Designing a nanobody against a Bartonella DUF2293 protein

Our target is a DUF2293 domain-containing protein from an unclassified Bartonella: MTTKRNETHSKILTKLFPAIPFIDAEAIKEAVTAKHLRKFPPSIAIWLAAIAYIRHSYTDYDQLRDDGYDRDSALHFVRDSINETLTIWRSSRYLEDDEEQQLI

We start from this nanobody, with residues numbered sequentially along each chain: QVKLEESGGGLVQAGGSLRLSCAASERAENIFGMAWFRQAPGAEREFVAVIRFLTDIIYYADSVKGRFTISRDNAKVTVYLQMNNLKREDTAVYFCAVQLELRKPRTESYYDYWGQGTQVTVSS

This is the structural model for those sequences.
Amino acid sequence: MTTKRNETHSKILTKLFPAIPFIDAEAIKEAVTAKHLRKFPPSIAIWLAAIAYIRHSYTDYDQLRDDGYDRDSALHFVRDSINETLTIWRSSRYLEDDEEQQLI
Amino acid sequence: QVKLEESGGGLVQAGGSLRLSCAASERAENIFGMAWFRQAPGAEREFVAVIRFLTDIIYYADSVKGRFTISRDNAKVTVYLQMNNLKREDTAVYFCAVQLELRKPRTESYYDYWGQGTQVTVSS
């Protein structure tokens, strides 16, 4: 079950992000195994893990939180930076305003 | 190696304006961001503004919002910093910097090449 789920995660990730760098892909594959993500279907788990990874690695999110912005404000300010990263990865999916509060 | 050529610094009275320019020796499609940082005497270098080339997203430091405007000229690979309503606290050496990889927009250590800096002095 776990090995089959890991194989499914790898296939979904490669298809969703055709131009993702190897380092980033490996980090997301590790992150997606977190206990709180196991309740989600693999495609949703990959998406949630990827957005969290991008937010912390490629945006000013953590700096904004340290500066006193609440989570929702900081996330909204960096949405375009998240989508910039998704563009470079040639993602077929982008983060929209109405799904920001669904993120982990 | 990318070369950055800054211009436009000088002495100005408080409340005045200056426009800084920075030209890069790199093609625009290879640039993810160009930014201005500044360093006052005895202080650490701090972020001022960045423009992201893929999306034209702009970020400003809180201390300059509403007074400074960053813009770019795609044809020349040049960025500008229009500085209005200058204050004595804006006195610093202003540095242009470029990111050649997709990295955090405001983090100094992720900028690959730097200009020599241009002095801006705001007198009372």
């Amino acid at each position: 079950m776990t090995t089959k789920r890991n194989e499914t995660h790898s296939k979904i990730l490669t298809k969703l992000f055709p131009a993702i760098p190897f380092i980033d892909a490996e980090a997301i594959k590790e992150a997606v195994t977190a206990k709180h993500l196991r309740k989600f279907p693999p495609s949703i788990a990959i998406w949630l893990a990827a957005i969290a990874y991008i937010r912390h690695s490629y945006t000013d999110y953590d700096q904004l939180r340290d500066d006193g912005y609440d989570r929702d404000s900081a996330l909204h300010f960096v949405r375009d930076s998240i989508n910039e990263t998704l563009t470079i990865w040639r993602s077929s999916r982008y983060l929209e305003d109405d799904e920001e509060q669904q993120l982990i | 190696q990318v070369k950055l050529e800054e211009s436009g610094g000088g002495l100005v009275q408080a409340g005045g304006s200056l426009r800084l320019s920075c030209a890069a020796s790199e093609r625009a499609e290879n640039i993810f961001g160009m930014a201005w940082f500044r360093q006052a005497p005895g202080a650490e270098r701090e972020f001022v503004a960045v423009i992201r080339f893929l999306t034209d997203i702009i970020y400003y430091a809180d201390s300059v919002k509403g007074r400074f405007t960053i813009s770019r000229d795609n044809a020349k690979v040049t960025v500008y910093l229009q500085m209005n309503n200058l204050k004595r606290e804006d006195t610093a050496v202003y540095f242009c910097a470029v990111q050649l990889e997709l990295r955090k927009p405001r983090t100094e250590s992720y900028y690959d090449y730097w200009g020599q800096g241009t002095q801006v002095t705001v007198s009372s």

Every structure and outcome here is a computational prediction, and none has been tested experimentally.

Round 1. We begin in the nanobody's CDR2 with I57->R, which is predicted to impair binding. The isoleucine rests against the target's D80, so you might imagine an arginine forming a salt bridge there. But the variant cannot be placed on the target with confidence, and we have no new contacts to interpret. The starting design remains the incumbent, our best so far.

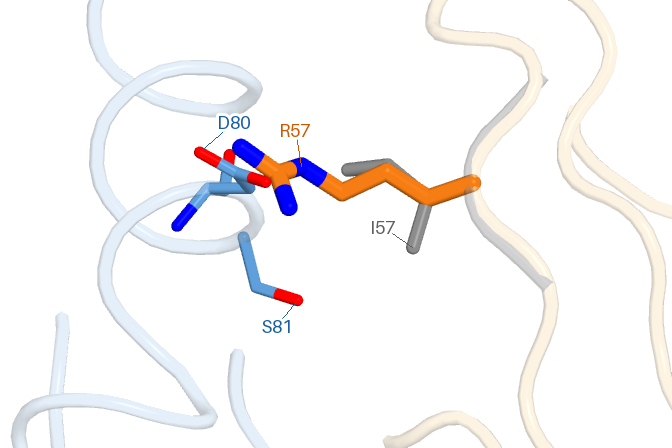
I57->R laid onto the earlier pose beside target D80 and S81, with the old side chain gray, the new one orange and target residues blue. Throughout, dashed lines are the polar contacts of just the one model drawn; only those that persist from model to model count as bonds in the text.

Round 2. At the same position we try I57->F, and predicted affinity rises sharply. Where isoleucine touched only the target's D80, the ring also reaches E84. Nearby, the nanobody's Y59 moves its hydrogen bond from target S81 to E84, and its T55 gains contact with target I88, although its P105 leaves D60. A broad, flat side chain probably fits this helical surface better and helps settle its neighbors. This variant becomes the incumbent.

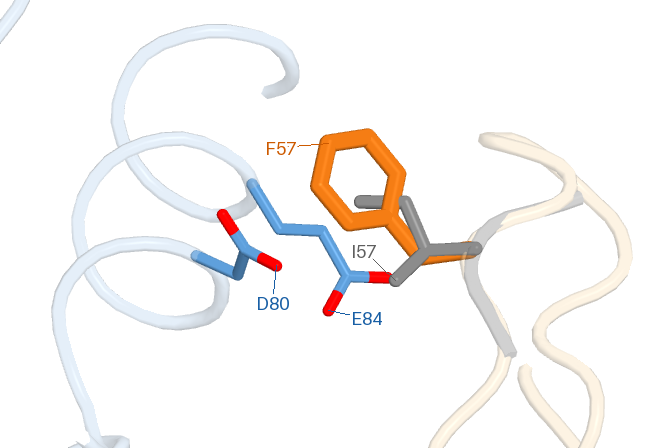
I57->F with target D80 and E84, the old binder laid onto the new pose.

Round 3. Next come L54->K and D56->G together, and the result is expected to be a stronger binder. The leucine lay against the target's I88, which the lysine only grazes, and position 56 has no lasting contact before or after. Removing an aspartate and adding a lysine might suit this acidic part of the target, but the contacts don't explain the gain, and we can't credit either substitution alone. We carry both forward.

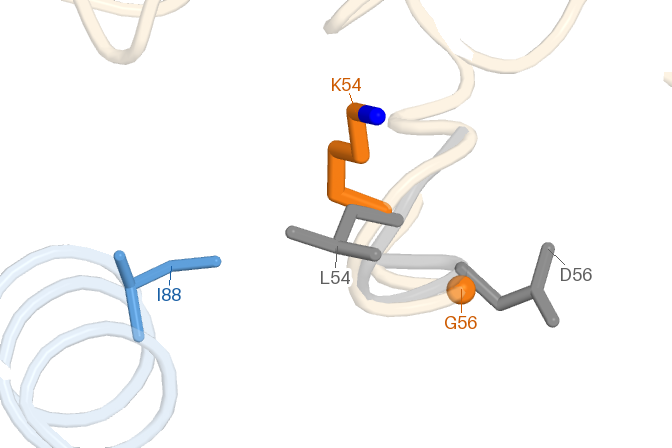
L54->K and D56->G, with target I88.

Round 4. Moving to CDR3, Y110->Q is computed to be favorable. Neither residue holds a steady contact with the target. Elsewhere in the loop, however, the backbone of T107 gains a hydrogen bond to the target's D60, while L102 loses touch with the target's I88. The effect is presumably indirect, through the way the loop sits. Q110 joins the incumbent.

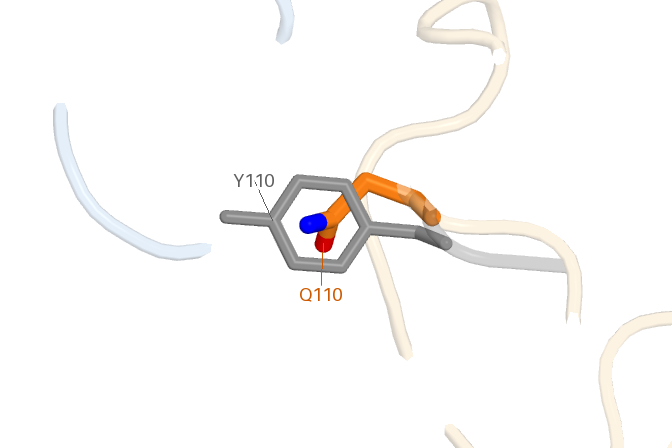
Y110->Q, with no target residue close enough to be drawn.

Round 5. With P105->Y, predicted affinity falls steeply. In the incumbent, this proline sits against the target's S81, whereas the tyrosine variant has no reliable docked position. Proline is compact and restrains the backbone, so the swap may both loosen CDR3 and add more bulk than the site accepts. We keep the proline.

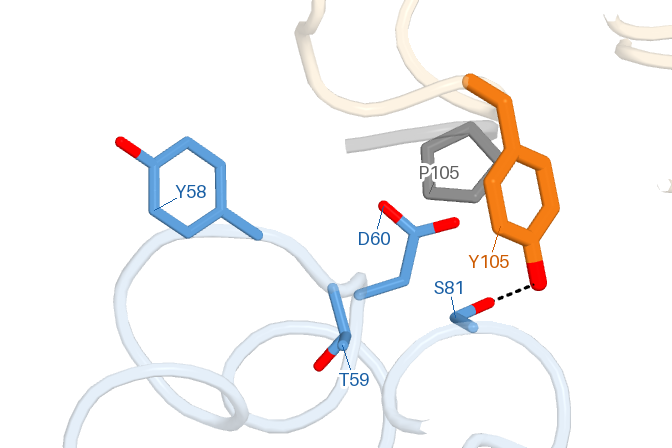
P105->Y, with target Y58, T59, D60 and S81.

Round 6. Now a subtle change, L102->I, gives what is expected to be a weaker binder. Both isomers lie against the target's Y58 and T85, so the contacts alone don't account for the difference. Isoleucine branches closer to the backbone, which may make for a poorer fit. The incumbent stands.

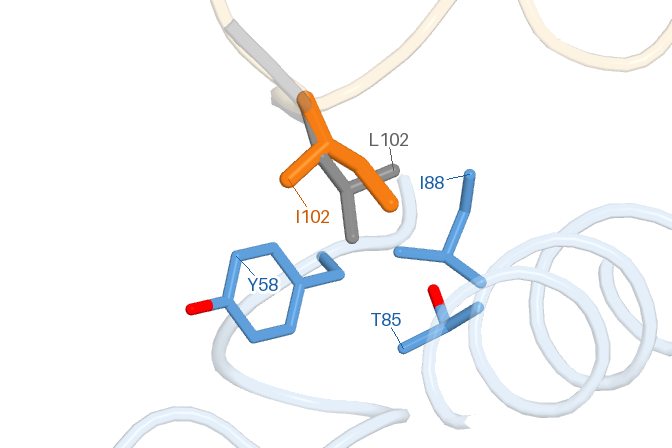
L102->I, with target Y58, T85 and I88.

Round 7. We combine F57->Y with L102->V, and the pair is computed to be strongly unfavorable. Tyrosine covers the target's D80 and E84 just as phenylalanine did. The shorter valine keeps the target's Y58 but trades T85 for I88. That shift makes valine a plausible suspect, though the added hydroxyl at 57 could also carry a cost. Neither is kept.

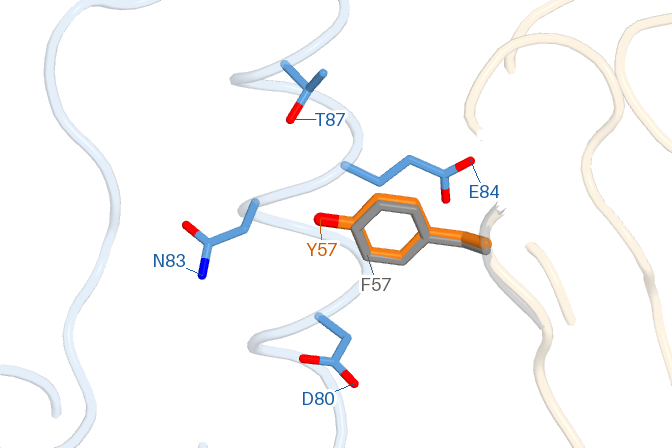
F57->Y, with target D80, N83, E84 and T87.

Round 8. The substitution K104->P is predicted to impair binding. The lysine runs along the target's S57, Y58 and T59 and hydrogen bonds to the backbone of H56. Proline still touches Y58 and T59 and picks up D60, but it loses S57 and that bond. With neither the reach nor a hydrogen bond donor, it probably cannot anchor the loop as well, and K104 stays.

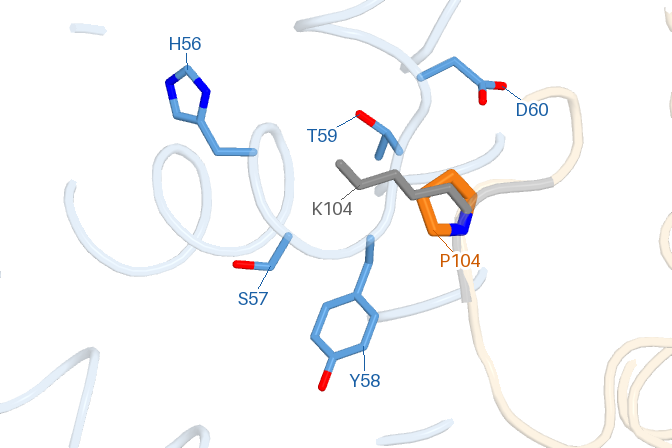
K104->P, with target H56, S57, Y58, T59 and D60.

Round 9. Back in CDR2, we make T55->P, and predicted affinity drops a long way. The threonine hydrogen bonds to the target's E84 and nestles against both E84 and I88. Proline gives up E84 and sits against T87 and I88 instead. Other contacts shuffle too, with the nanobody's F57 leaving target D80 and its K104 leaving target S57. The missing hydroxyl and a constrained backbone could both contribute. We stay with threonine.

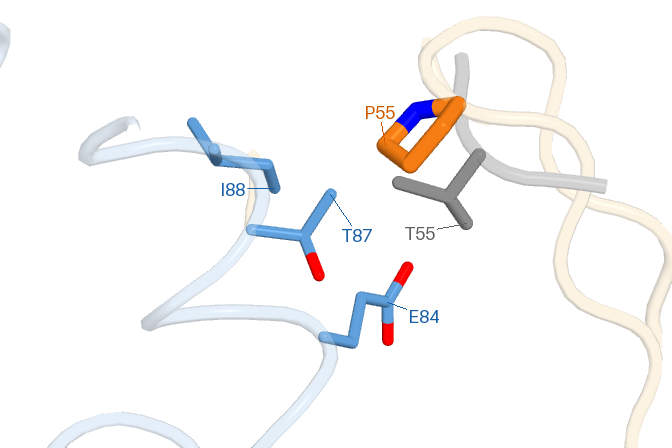
T55->P, with target E84, T87 and I88.

Round 10. Taken together, Y59->F and L102->D are expected to make a much weaker binder. Phenylalanine still lies against the target's S81 and E84, and now D80, but it cannot hydrogen bond to E84. Aspartate loses the target's T85 and brings a charge up against Y58, where a hydrocarbon side chain used to sit. The nanobody's F57 and K104 shed contacts as well. Either substitution could be responsible, and we discard both.

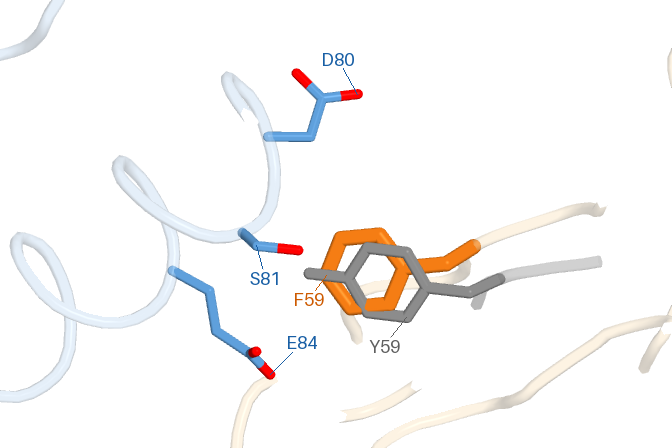
Y59->F, with target D80, S81 and E84.

Round 11. Here we pair F32->L, in CDR1, with Y59->M, and the combination is predicted to impair binding severely. In the incumbent, F32 leans on the target's I88, while Y59 lies over S81 and hydrogen bonds to E84. The variant yields no trustworthy complex. Losing these aromatic rings may remove too much support along the target helix, though we can't say which matters more. The incumbent is unchanged.

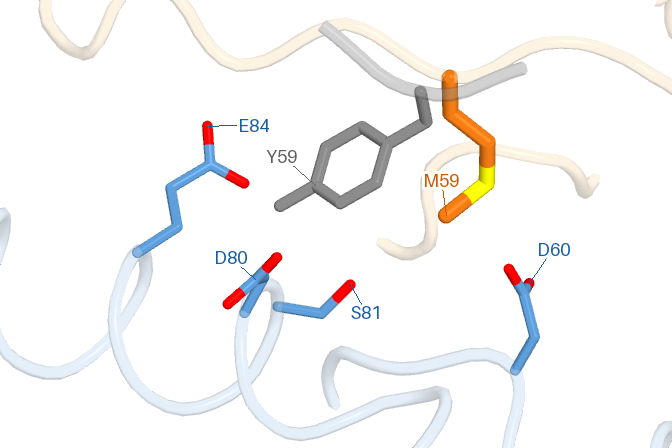
Y59->M, with target D60, D80, S81 and E84.

Round 12. On its own, L102->T is computed to be highly unfavorable. Threonine keeps the target's Y58 but no longer reaches T85. There are shifts elsewhere too, as the nanobody's Y59 replaces F57 against target D80 and its P105 meets target D60. A short, polar side chain seems to fill leucine's space poorly, so we retain L102.

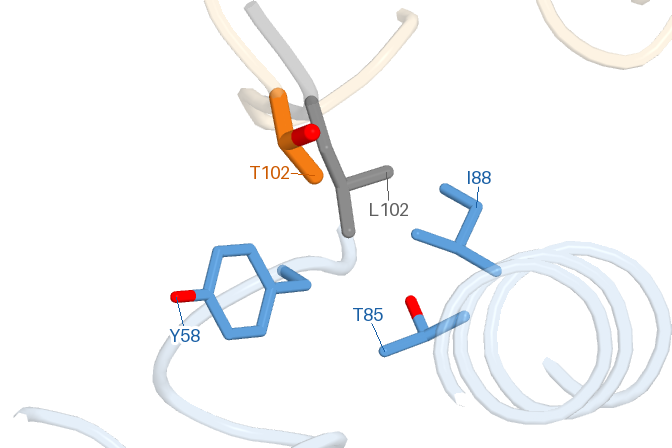
L102->T, with target Y58, T85 and I88.

Round 13. When we make L102->S and R106->K, predicted affinity falls. Serine only brushes the target's Y58 and I88. Lysine preserves the backbone hydrogen bond to the target's D60 and still rests against it, but arginine's salt bridge is gone. Either loss could matter. Notice that the setback is milder than with threonine alone at 102, so side chain size there can't be the whole story. Neither substitution goes forward.

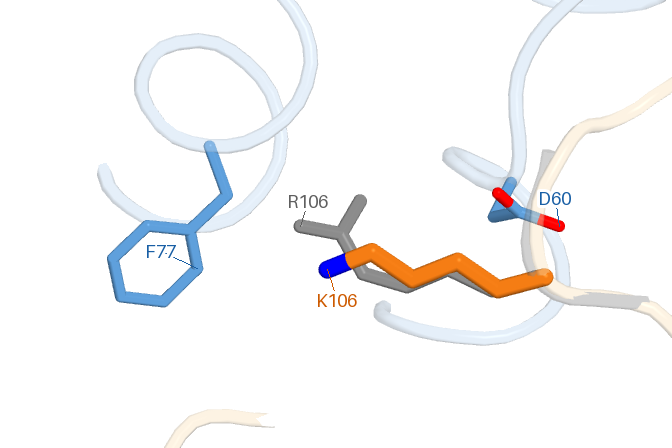
R106->K, with target D60 and F77.

Round 14. The variant with K104->H is expected to be a far weaker binder. Lysine stretches past the target's S57, Y58 and T59 to the backbone of H56, and with histidine the binding position becomes too uncertain to read. As with proline, a shorter, largely uncharged ring is probably a poor stand-in for a long, flexible amine. We hold on to the lysine.

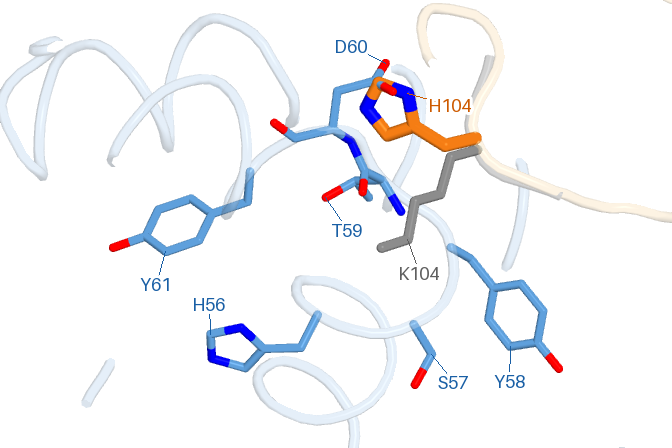
K104->H laid onto the earlier pose, with target H56, S57, Y58, T59, D60 and Y61.

Round 15. We try T107->R, which is computed to be unfavorable. In the incumbent, threonine hydrogen bonds to the target's D60 through both its backbone and its side chain. Arginine forms no salt bridge with that aspartate; it loses those bonds and rests against the target's Q63 instead. A small hydroxyl in the right place appears to be worth more here than an opposite charge. T107 remains.

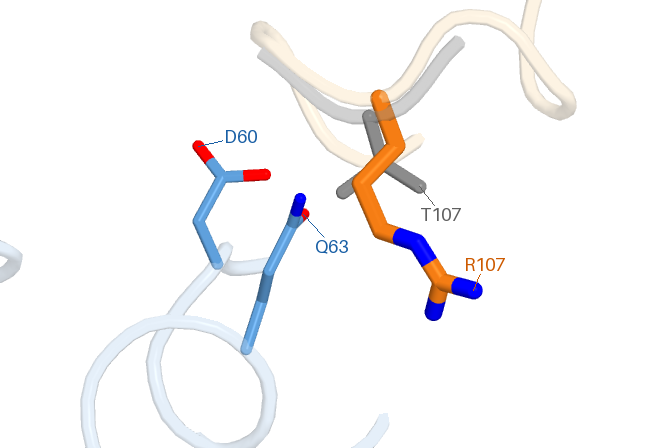
T107->R, with target D60 and Q63.

Round 16. With T55->N and T107->L together, predicted affinity falls markedly. The threonines hydrogen bond to the target's E84 and D60, respectively, and the variant has no dependable placement on the target. Leucine's side chain cannot make such a bond, and asparagine may offer the wrong geometry, but we can't separate their effects. The incumbent stays.

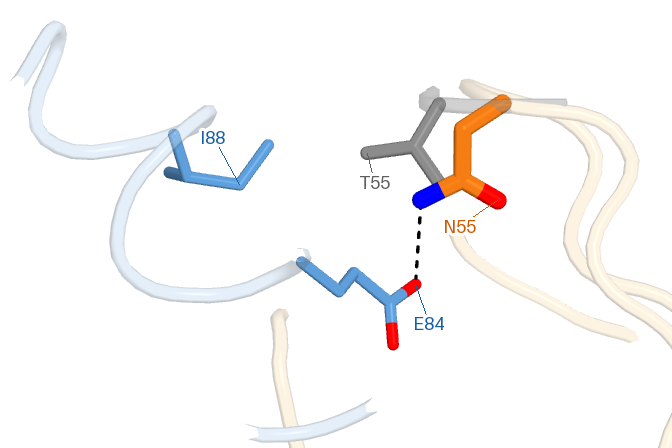
T55->N, with target E84 and I88.

The best design overall is therefore the incumbent from round 4, carrying L54->K, D56->G, I57->F and Y110->Q. Its interface is modelled with confidence, and it is expected to be a much stronger binder than the starting nanobody.

Here is its sequence: QVKLEESGGGLVQAGGSLRLSCAASERAENIFGMAWFRQAPGAEREFVAVIRFKTGFIYYADSVKGRFTISRDNAKVTVYLQMNNLKREDTAVYFCAVQLELRKPRTESQYDYWGQGTQVTVSS

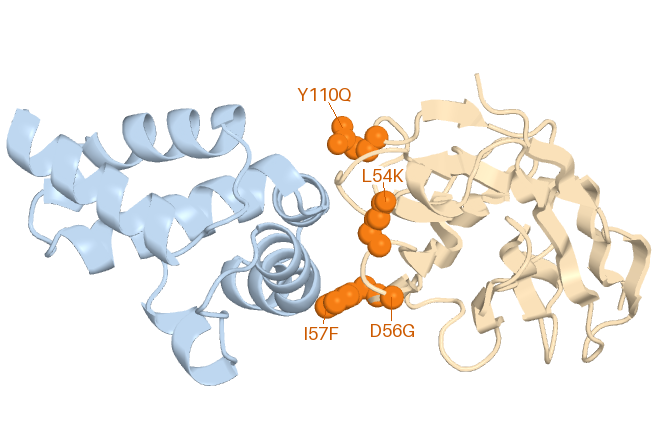
The final complex, with the target pale blue, the nanobody pale orange and the side chains that differ from the start as orange spheres.

So what does this target want? Along its helix from D80 to I88, the predictions favor a phenylalanine at nanobody position 57, covering D80 and E84. Around target E84, the favored design has a salt bridge from R52 and hydrogen bonds from T55 and Y59, while its F32 leans on target I88. Bear in mind that R52 is never varied, and F32 and Y59 change only alongside other substitutions.

In CDR3, the predictions favor leucine at 102 against target Y58 and T85, a long lysine at 104 reaching the backbone of target H56, and a compact proline at 105 by target S81. Target D60 is held by R106, likewise never varied alone, and by the small hydroxyl side chain of T107. Away from the main contacts, they favor Q110 and the pairing of K54 with G56.

They disfavor shortening or reshaping L102, putting proline or histidine at 104, tyrosine at 105 or proline at 55, and placing arginine at 57 or 107 simply because an acidic residue is nearby. On this surface, predicted binding seems to depend more on shape and well-placed hydrogen bonds than on added charge.